# Designing a minibinder against a bacterial pathogenicity locus protein

The target is a bacterial protein annotated as "Pathogenicity locus", and the sequence used here may represent just one domain of it.

Target sequence: MTERAEPPRSPRKRGAPDPLQTLPSVGPSLAADLRLLGVRTPEDLRGQDPQDLYDRLCALTGTRQDRCVLYCFRCAVHAASVPNPTPEEQLWWNWKDPLPPKRRSPGRVTRS

The site spans several helices and neighbouring loops. Target Trp92 and Trp93 lie beside a hydrophobic patch of Cys68, Val69 and Cys72, with polar Ser29, Asp33, Asp66 and Lys96 nearby. The binder is a 71-residue minibinder that meets this surface mainly through its second and third helices.

Starting binder sequence: HLSAAERIRRFRRSEELEPYFEDFKSFILMADRLGEDWSAEQTAENFRQYLEAGTGEPYEAEVGLFLEALQ

Backbone model:
């Protein structure tokens, strides 16, 4: 309930943003979740398995997270792991699983 | 802009949108958690992209239905 309006002496919002929130698909809520998992910087994400991050978050919070959180973790791990992710790679919904064949074509973002 | 909960409620009321409802609920709740503040138009367009990413099929024709529900 209390977000600390700590004095502006802190350089947050004024020139020293949260390094985790430089990643696509990472806002204040997911940055806090990543810190619960021991991830403090984008470099800490390299080599991590997005499914493992998701499973650990569910266990740690005692709640089943929505699957879109897994998609966001996939997006963030990739962005931390490559130097220049494409605009498409920075949209978390491009990291969802392919849907079952009954309802769709194979999952693919390009169509001509 | 309408809240995620209100958008979910409006989406649920449309029988034409029933096939998309579970996807929309997951999508909009995640957008809300990320702090996105999208207009109804941007929400409909982004949801179109969300659906196309999972299926590879175009959903441009459905955008008007999505938008109509979200206004």
């Amino acid at each position: 309930m209390t977000e600390r309006a700590e004095p502006p002496r802190s350089p947050r919002k004024r020139g020293a943003p949260d390094p985790l929130q430089t990643l696509p698909s990472v806002g204040p809520s997911l940055a806090a979740d990543l810190r619960l998992l021991g991830v403090r910087t984008p470099e800490d994400l390299r080599g991590q398995d997005p499914q493992d991050l998701y499973d650990r978050l569910c266990a740690l919070t005692g709640t089943r997270q929505d699957r879109c959180v897994l998609y966001c973790f996939r997006c963030a791990v990739h962005a931390a792991s490559v130097p220049n992710p494409t605009p498409e790679e920075q949209l978390w919904w491009n990291w969802k699983d392919p849907l079952p064949p009954k309802r769709r074509s194979p999952g693919r973002v390009t169509r001509s | 802009h309408l809240s995620a909960a209100e958008r979910i409620r409006r989406f649920r009321r449309s029988e034409e949108l029933e096939p998309y409802f579970e996807d929309f609920k997951s999508f909009i709740l995640m957008a809300d958690r990320l702090g996105e503040d999208w207009s109804a138009e941007q929400t409909a367009e982004n949801f179109r992209q969300y659906l196309e990413a999972g299926t590879g099929e175009p959903y441009e024709a459905e955008v008007g239905l999505f938008l109509e529900a979200l206004q």

Structures and binding outcomes alike come from computation, and nothing here has been measured. Each round makes script-chosen replacements in the current lead, the best design so far, and compares the result with it.

## Round 1: A53L and G54A

Both replacements fall in the binder loop after helix 3, where Ala53 rests against target Asn94 and Gly54 shares a backbone-to-backbone hydrogen bond with target Leu99. If A53L and G54A go ahead, the current lead is predicted to remain the better binder by far.

The variant cannot be placed reliably on the target. Added bulk or the loss of glycine's flexibility may disturb the loop's close approach.

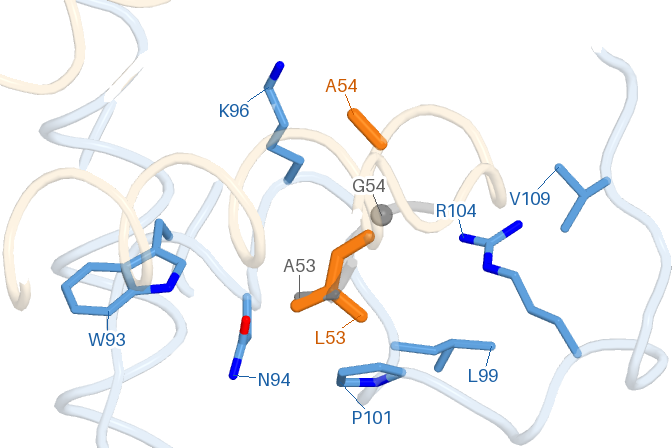
A53L and G54A near target Asn94, Lys96 and Leu99, with old side chains in gray, new ones in orange and target residues in blue. Throughout, dashed lines are the polar contacts of just the one model drawn; some don't hold up in repeat predictions, and the text doesn't count them.

## Round 2: M30R and R33H

On binder helix 2, Met30 lies against target Cys68, Val69, Cys72 and Trp92. Binder Arg33 forms a salt bridge with target Asp33 and hydrogen bonds with target Ser29 and Gln65. With M30R and R33H, predicted binding goes down sharply.

No dependable complex emerges. Arginine probably suits the hydrophobic patch poorly, while histidine, shorter and mostly neutral, is unlikely to preserve the salt bridge.

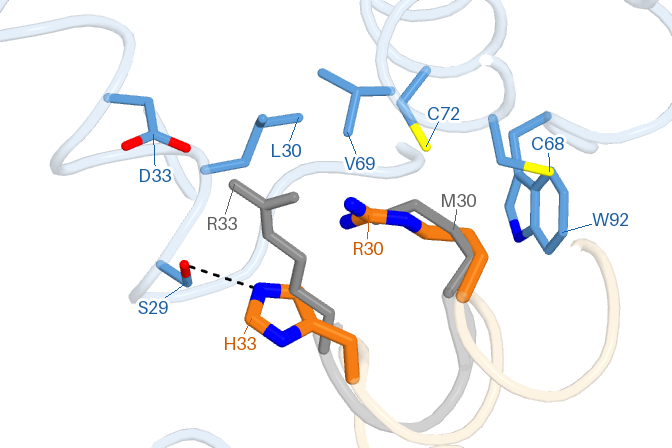
M30R and R33H beside target Ser29, Asp33, Val69 and Trp92.

## Round 3: R33H and Y50R

Binder Arg33, the partner of target Asp33, now changes alongside Tyr50 on helix 3. The tyrosine contacts target Cys68, Trp92, Trp93 and Lys96, and its backbone hydrogen-bonds to that lysine. Consider R33H with Y50R, a pairing expected to worsen binding greatly.

The binder's position becomes uncertain. Besides endangering the salt bridge, the pair trades an aromatic ring for a positive charge near target Lys96, plausibly a poor exchange.

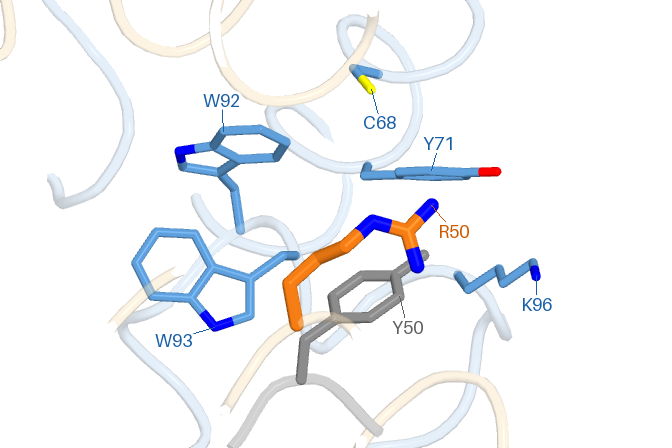
Y50R among target Cys68, Trp92, Trp93 and Lys96.

## Round 4: R33L and T55Y

Binder Arg33 makes polar contacts with target Ser29, Asp33 and Gln65, whereas binder loop residue Thr55 only grazes target Leu99. When R33L and T55Y are introduced into the current lead, modelled binding declines steeply.

The binder moves. Its Leu33 touches target Ser29 with no salt bridge, and its Tyr55 lies against target Leu99, Pro101 and Lys102. Binder Pro19, Tyr20 and Asp23 also engage that lysine. These additions apparently cannot make up for the lost arginine interactions or the altered placement.

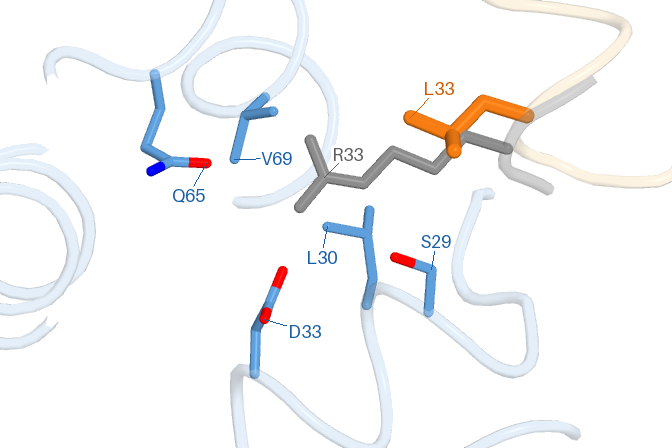
R33L near target Ser29, Asp33 and Gln65.

## Round 5: M30F and L34A

Binder Met30 occupies the hydrophobic patch, and Leu34, a turn further along helix 2, contacts target Ser25 and Trp92. M30F and L34A, applied together, yield a much looser binder in the prediction.

Binder Phe30 keeps methionine's partners and adds target Leu30, but binder Ala34 only skims target Ser25, Val26 and Gly27, and the binder settles differently. The rigid ring may displace the helix, or alanine may leave a gap beside target Trp92.

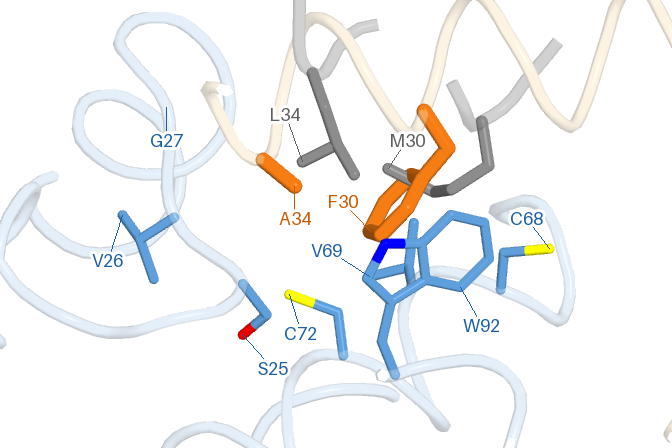
M30F and L34A with target Ser25, Cys68, Cys72 and Trp92.

## Round 6: F27L and N46Q

Phe27 on binder helix 2 presses against target Trp92 and Trp93, and Asn46 on binder helix 3 also meets Trp93. The modelled interface after F27L and N46Q is plausibly far less stable.

There is no trustworthy arrangement to inspect. Leucine is hydrophobic but lacks the flat aromatic face that probably suits the tryptophans, and glutamine's extra length may also interfere.

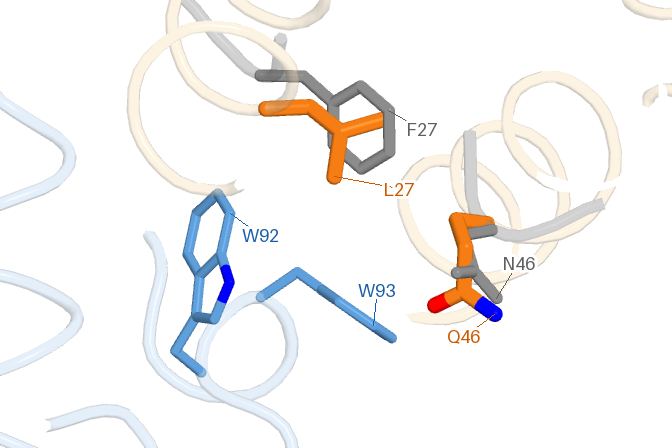
F27L and N46Q beside target Trp92 and Trp93.

## Round 7: L34M and E52D

Binder Leu34 sits against target Ser25 and Trp92, while Glu52 on binder helix 3 has no lasting target contact. If L34M and E52D are made, the current lead is expected to bind much better than the variant.

Binder Met34 reaches the same partners, yet the binder shifts. Leucine's branched shape may seat the helix better, or aspartate may weaken helix 3, but the contacts alone do not explain so large a loss.

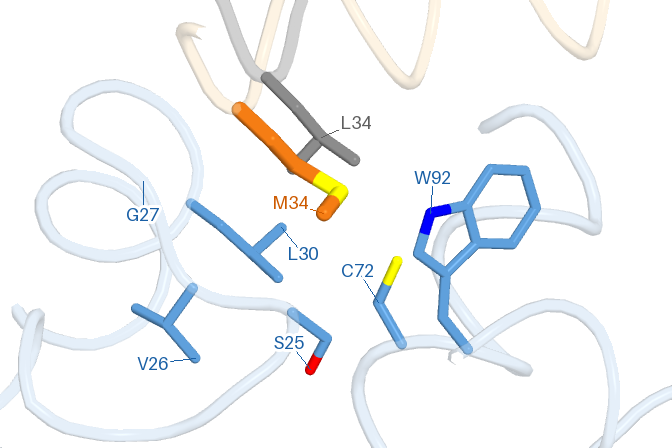
L34M near target Ser25, Val26 and Trp92.

## Round 8: R7L and T55S

Arg7 on binder helix 1 makes no persistent contact with the target, and binder Thr55 brushes target Leu99. With R7L and T55S, predicted binding goes up, and this variant becomes the current lead.

Binder Leu7 likewise has no regular partner, and Ser55 still only brushes target Leu99. The contacts leave the gain unexplained. An effect on the binder's own fold is possible, and neither replacement can take sole credit.

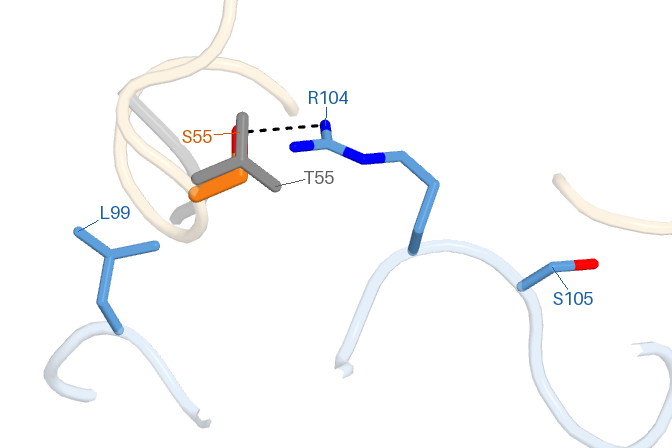
T55S near target Leu99, Arg104 and Ser105.

## Round 9: S26E and F27D

On binder helix 2, Ser26 hydrogen-bonds to target Asp66 and Phe27 leans on target Trp92 and Trp93. Consider S26E with F27D, which is predicted to worsen binding severely.

No clear binding mode is found. Glutamate would probably be repelled by target Asp66, while aspartate would put a charge that prefers water where an aromatic ring covers the tryptophans.

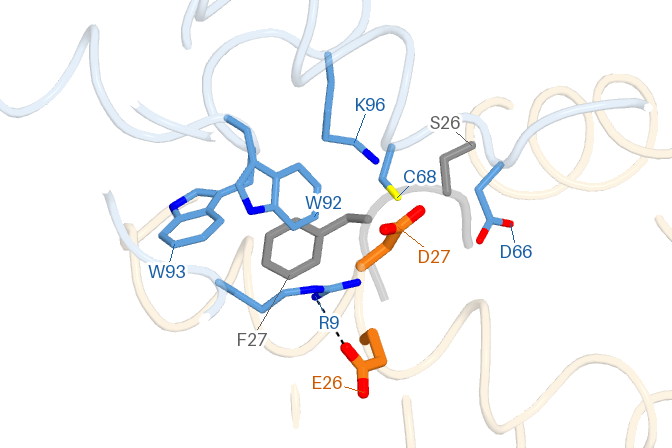
S26E and F27D with target Asp66, Trp92 and Trp93.

## Round 10: Y50F and S55T

Binder Tyr50 nestles among target Cys68, Trp92, Trp93 and Lys96, and binder Ser55 lightly touches target Leu99. When Y50F and S55T enter the current lead, computed binding declines.

Binder Phe50 exchanges target Trp92 for Tyr71 and loses the backbone hydrogen bond to target Lys96. Binder Gln49 stops packing against target Trp93, while Thr55 keeps the faint contact with target Leu99. Removing the hydroxyl may reseat the ring, but S55T also reverses part of round 8, so either could be responsible.

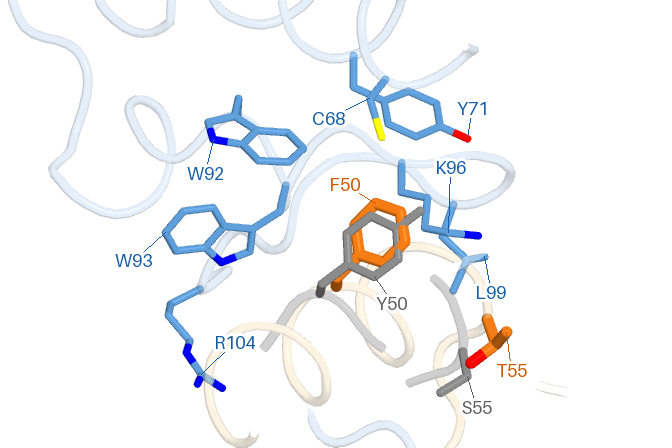
Y50F and S55T near target Tyr71, Trp93, Lys96 and Leu99.

## Round 11: F21Y and L29R

Neither Phe21 nor Leu29, both on binder helix 2, consistently touches the target. F21Y and L29R, applied to this binder, yield predicted binding about equal to that of the current lead, which is retained.

The new side chains also stay out of the interface, which probably explains why extra polarity and charge are tolerated.

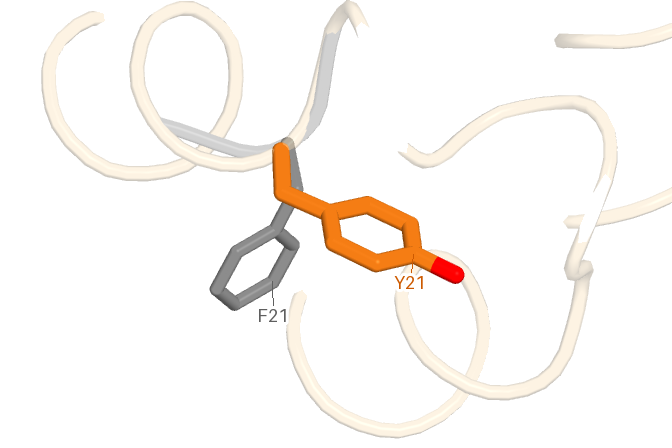
F21Y, with the old binder laid onto the new pose and no target residue close enough to draw.

## Round 12: A31K and L51R

Ala31 on binder helix 2 just reaches target Trp92, and Leu51 on binder helix 3 makes glancing contact with target Lys96. The computed interface after A31K and L51R is plausibly much less stable.

Binder Lys31 still hardly meets the tryptophan, while Arg51 brings a positive charge close to target Lys96. Binder Asp23 gains a salt bridge to that lysine and Ala53 gains contact with target Asn94. However, binder Tyr50 loses its backbone hydrogen bond and its packing against target Trp92, and binder Gln49 loses packing against target Trp93. Charge repulsion may drive this rearrangement.

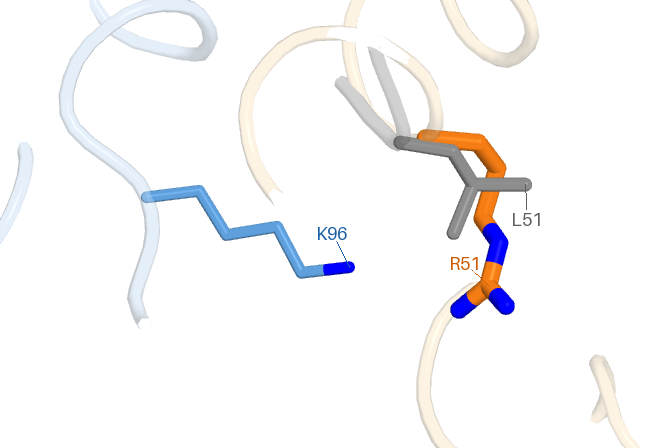
L51R beside target Lys96.

## Round 13: A53F and S55F

In the current lead, loop residue Ala53 skims target Trp93, Asn94 and Asp97, and binder Ser55 grazes target Leu99. If A53F and S55F go ahead, the current lead is predicted to stay well ahead as a binder.

The loss is large, and the variant has no reliable placement. As in round 1, bulky side chains may crowd a loop that runs close to the target.

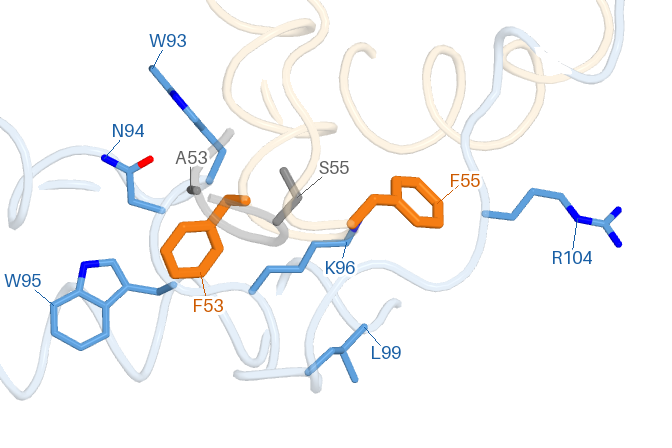
A53F and S55F near target Trp93, Asn94 and Leu99.

## Round 14: M30L and A31Y

Binder Met30 contacts target Cys68, Val69, Cys72 and Trp92, with its neighbour Ala31 at the fringe of that tryptophan. With M30L and A31Y, expected binding goes down a long way.

The complex is too uncertain to show new contacts. Branched leucine may fit the patch less well than flexible methionine, and tyrosine may need more room than alanine leaves.

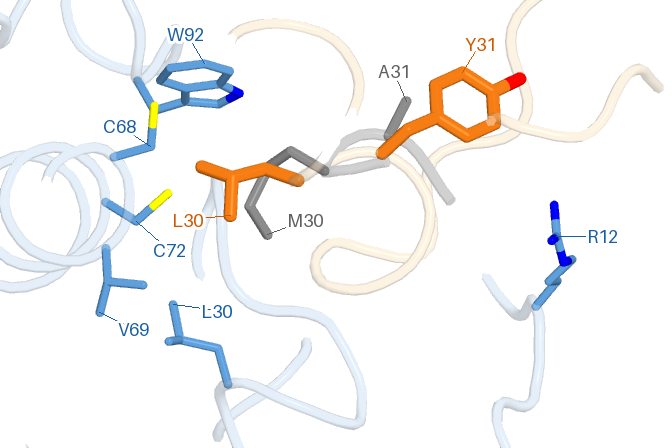
M30L and A31Y with target Cys68, Val69, Cys72 and Trp92.

## Round 15: F27V and Y50R

Binder Phe27 and Tyr50 both lie against target Trp92 and Trp93, from different helices. Consider F27V with Y50R, which greatly worsens modelled binding.

The prediction settles on no convincing complex. Losing both rings probably strips away much of the packing around the tryptophans, in keeping with rounds 3, 6 and 9.

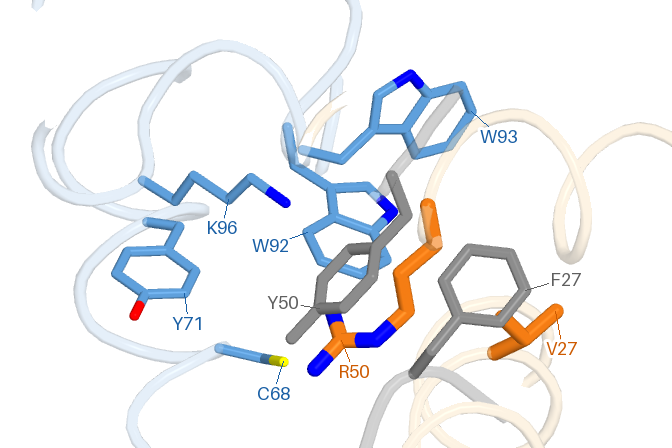
F27V and Y50R around target Trp92, Trp93 and Lys96.

## Round 16: A53S and E57V

In the loop after binder helix 3, Ala53 lightly touches target Trp93, Asn94 and Asp97, and binder Glu57 forms a salt bridge with target Arg104. When A53S and E57V are introduced, predicted binding holds roughly steady, and the pair is not carried forward.

Binder Ser53 rests on target Asn94 and hydrogen-bonds to the target backbone at Asn94 and Lys96. The salt bridge disappears, as does the packing of binder Gln49 against target Trp93 and binder Tyr50 against target Trp92. Gains and losses may cancel, or each may matter little.

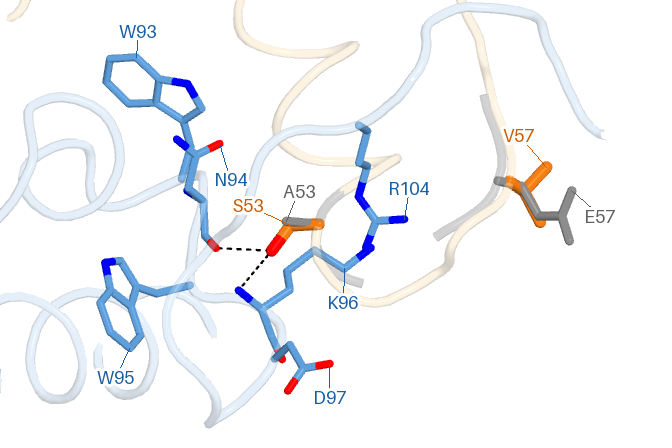
A53S and E57V near target Asn94, Lys96 and Arg104, with the old binder laid onto the new pose.

## Round 17: E36Y and Q42E

Binder Glu36 lies in the loop between helices 2 and 3, and Gln42 lies on helix 3. Neither has a regular partner on the target. E36Y and Q42E, applied together, yield a binder predicted to be tighter, which becomes the current lead.

Binder Tyr36 lies against target Pro8, Arg9, Ser10 and Trp92, while binder Glu42 stays out of contact. Binder Leu34, Trp38 and Ala53 gain packing against target Val26, Pro8 and Trp93, respectively. Binder Gln49 loses a hydrogen bond to target Trp93, and binder Tyr50 parts from target Trp92. The new ring plausibly helps by extending the interface to the target's N-terminal loop, although a contribution from Q42E cannot be excluded.

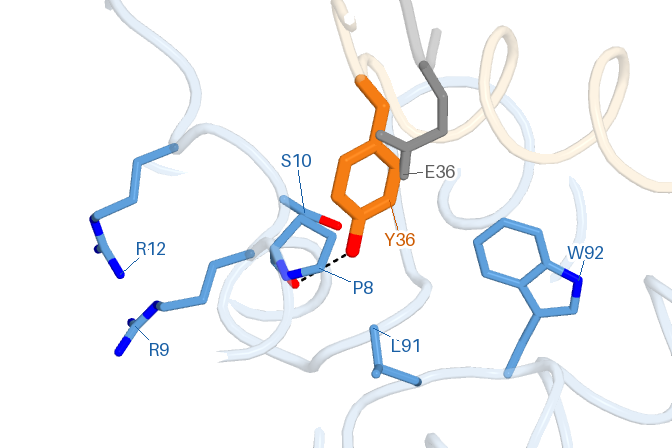
E36Y beside target Pro8, Arg9, Ser10 and Trp92.

## Round 18: S26T and G54A

Binder Ser26 hydrogen-bonds to target Asp66, and binder Gly54 now only brushes target Asp97 and Leu99. The predicted interface after S26T and G54A is plausibly far less stable.

Binder Thr26 loses the hydrogen bond and merely grazes target Cys68, while binder Ala54 just reaches target Lys96. The binder shifts: its Leu34 trades target Val26 for Cys72, its Met30 leaves target Leu30, and its Tyr36 leaves target Pro8. Each replacement adds only a methyl group, suggesting tight limits on space or backbone shape at one or both positions.

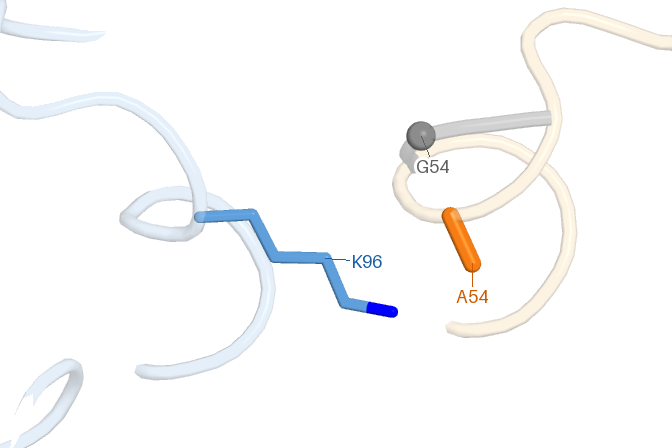
G54A near target Lys96, with the old binder laid onto the new pose.

## The final design

The best design overall comes from round 17 and carries R7L, E36Y, Q42E and T55S. It is predicted to bind far better than the starting design, and its interface is modelled with confidence.

Final binder sequence: HLSAAELIRRFRRSEELEPYFEDFKSFILMADRLGYDWSAEETAENFRQYLEAGSGEPYEAEVGLFLEALQ

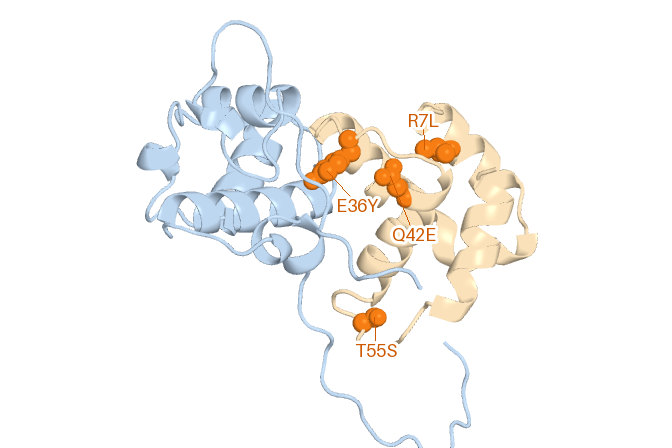
The whole final complex, with the target in pale blue, the binder in pale orange and side chains that differ from the start as orange spheres.

## What this target wants from a binder

The predictions favor an aromatic and hydrophobic centre. Binder Phe27, Trp38 and Tyr50 gather around the target's Trp92 and Trp93 pair, supported by binder Asn46 and Gln49. Flexible Met30 on the binder covers target Leu30, Cys68, Val69 and Cys72, and branched Leu34 meets target Ser25, Val26 and Trp92. A tyrosine at binder position 36 appears to extend this surface usefully toward target Pro8, Arg9 and Ser10.

At the edges, the favored designs keep matched polar partners, with binder Ser26 facing target Asp66 and binder Arg33 facing target Ser29 and Asp33. They also keep small residues at binder positions 31, 53 and 55, and glycine at 54. Binder positions 21 and 29, outside the interface, appear more permissive.

The predictions disfavor charges at binder positions 27, 30 and 50, like charges beside target Asp66 or Lys96, and bulk at binder positions 53 to 55. Every variant that settles in a shifted position fares much worse, even when it gains contacts. Because all replacements come in pairs, these preferences for individual positions remain inferences. Overall, the predictions favor preserving the central fit and adding contact from its rim.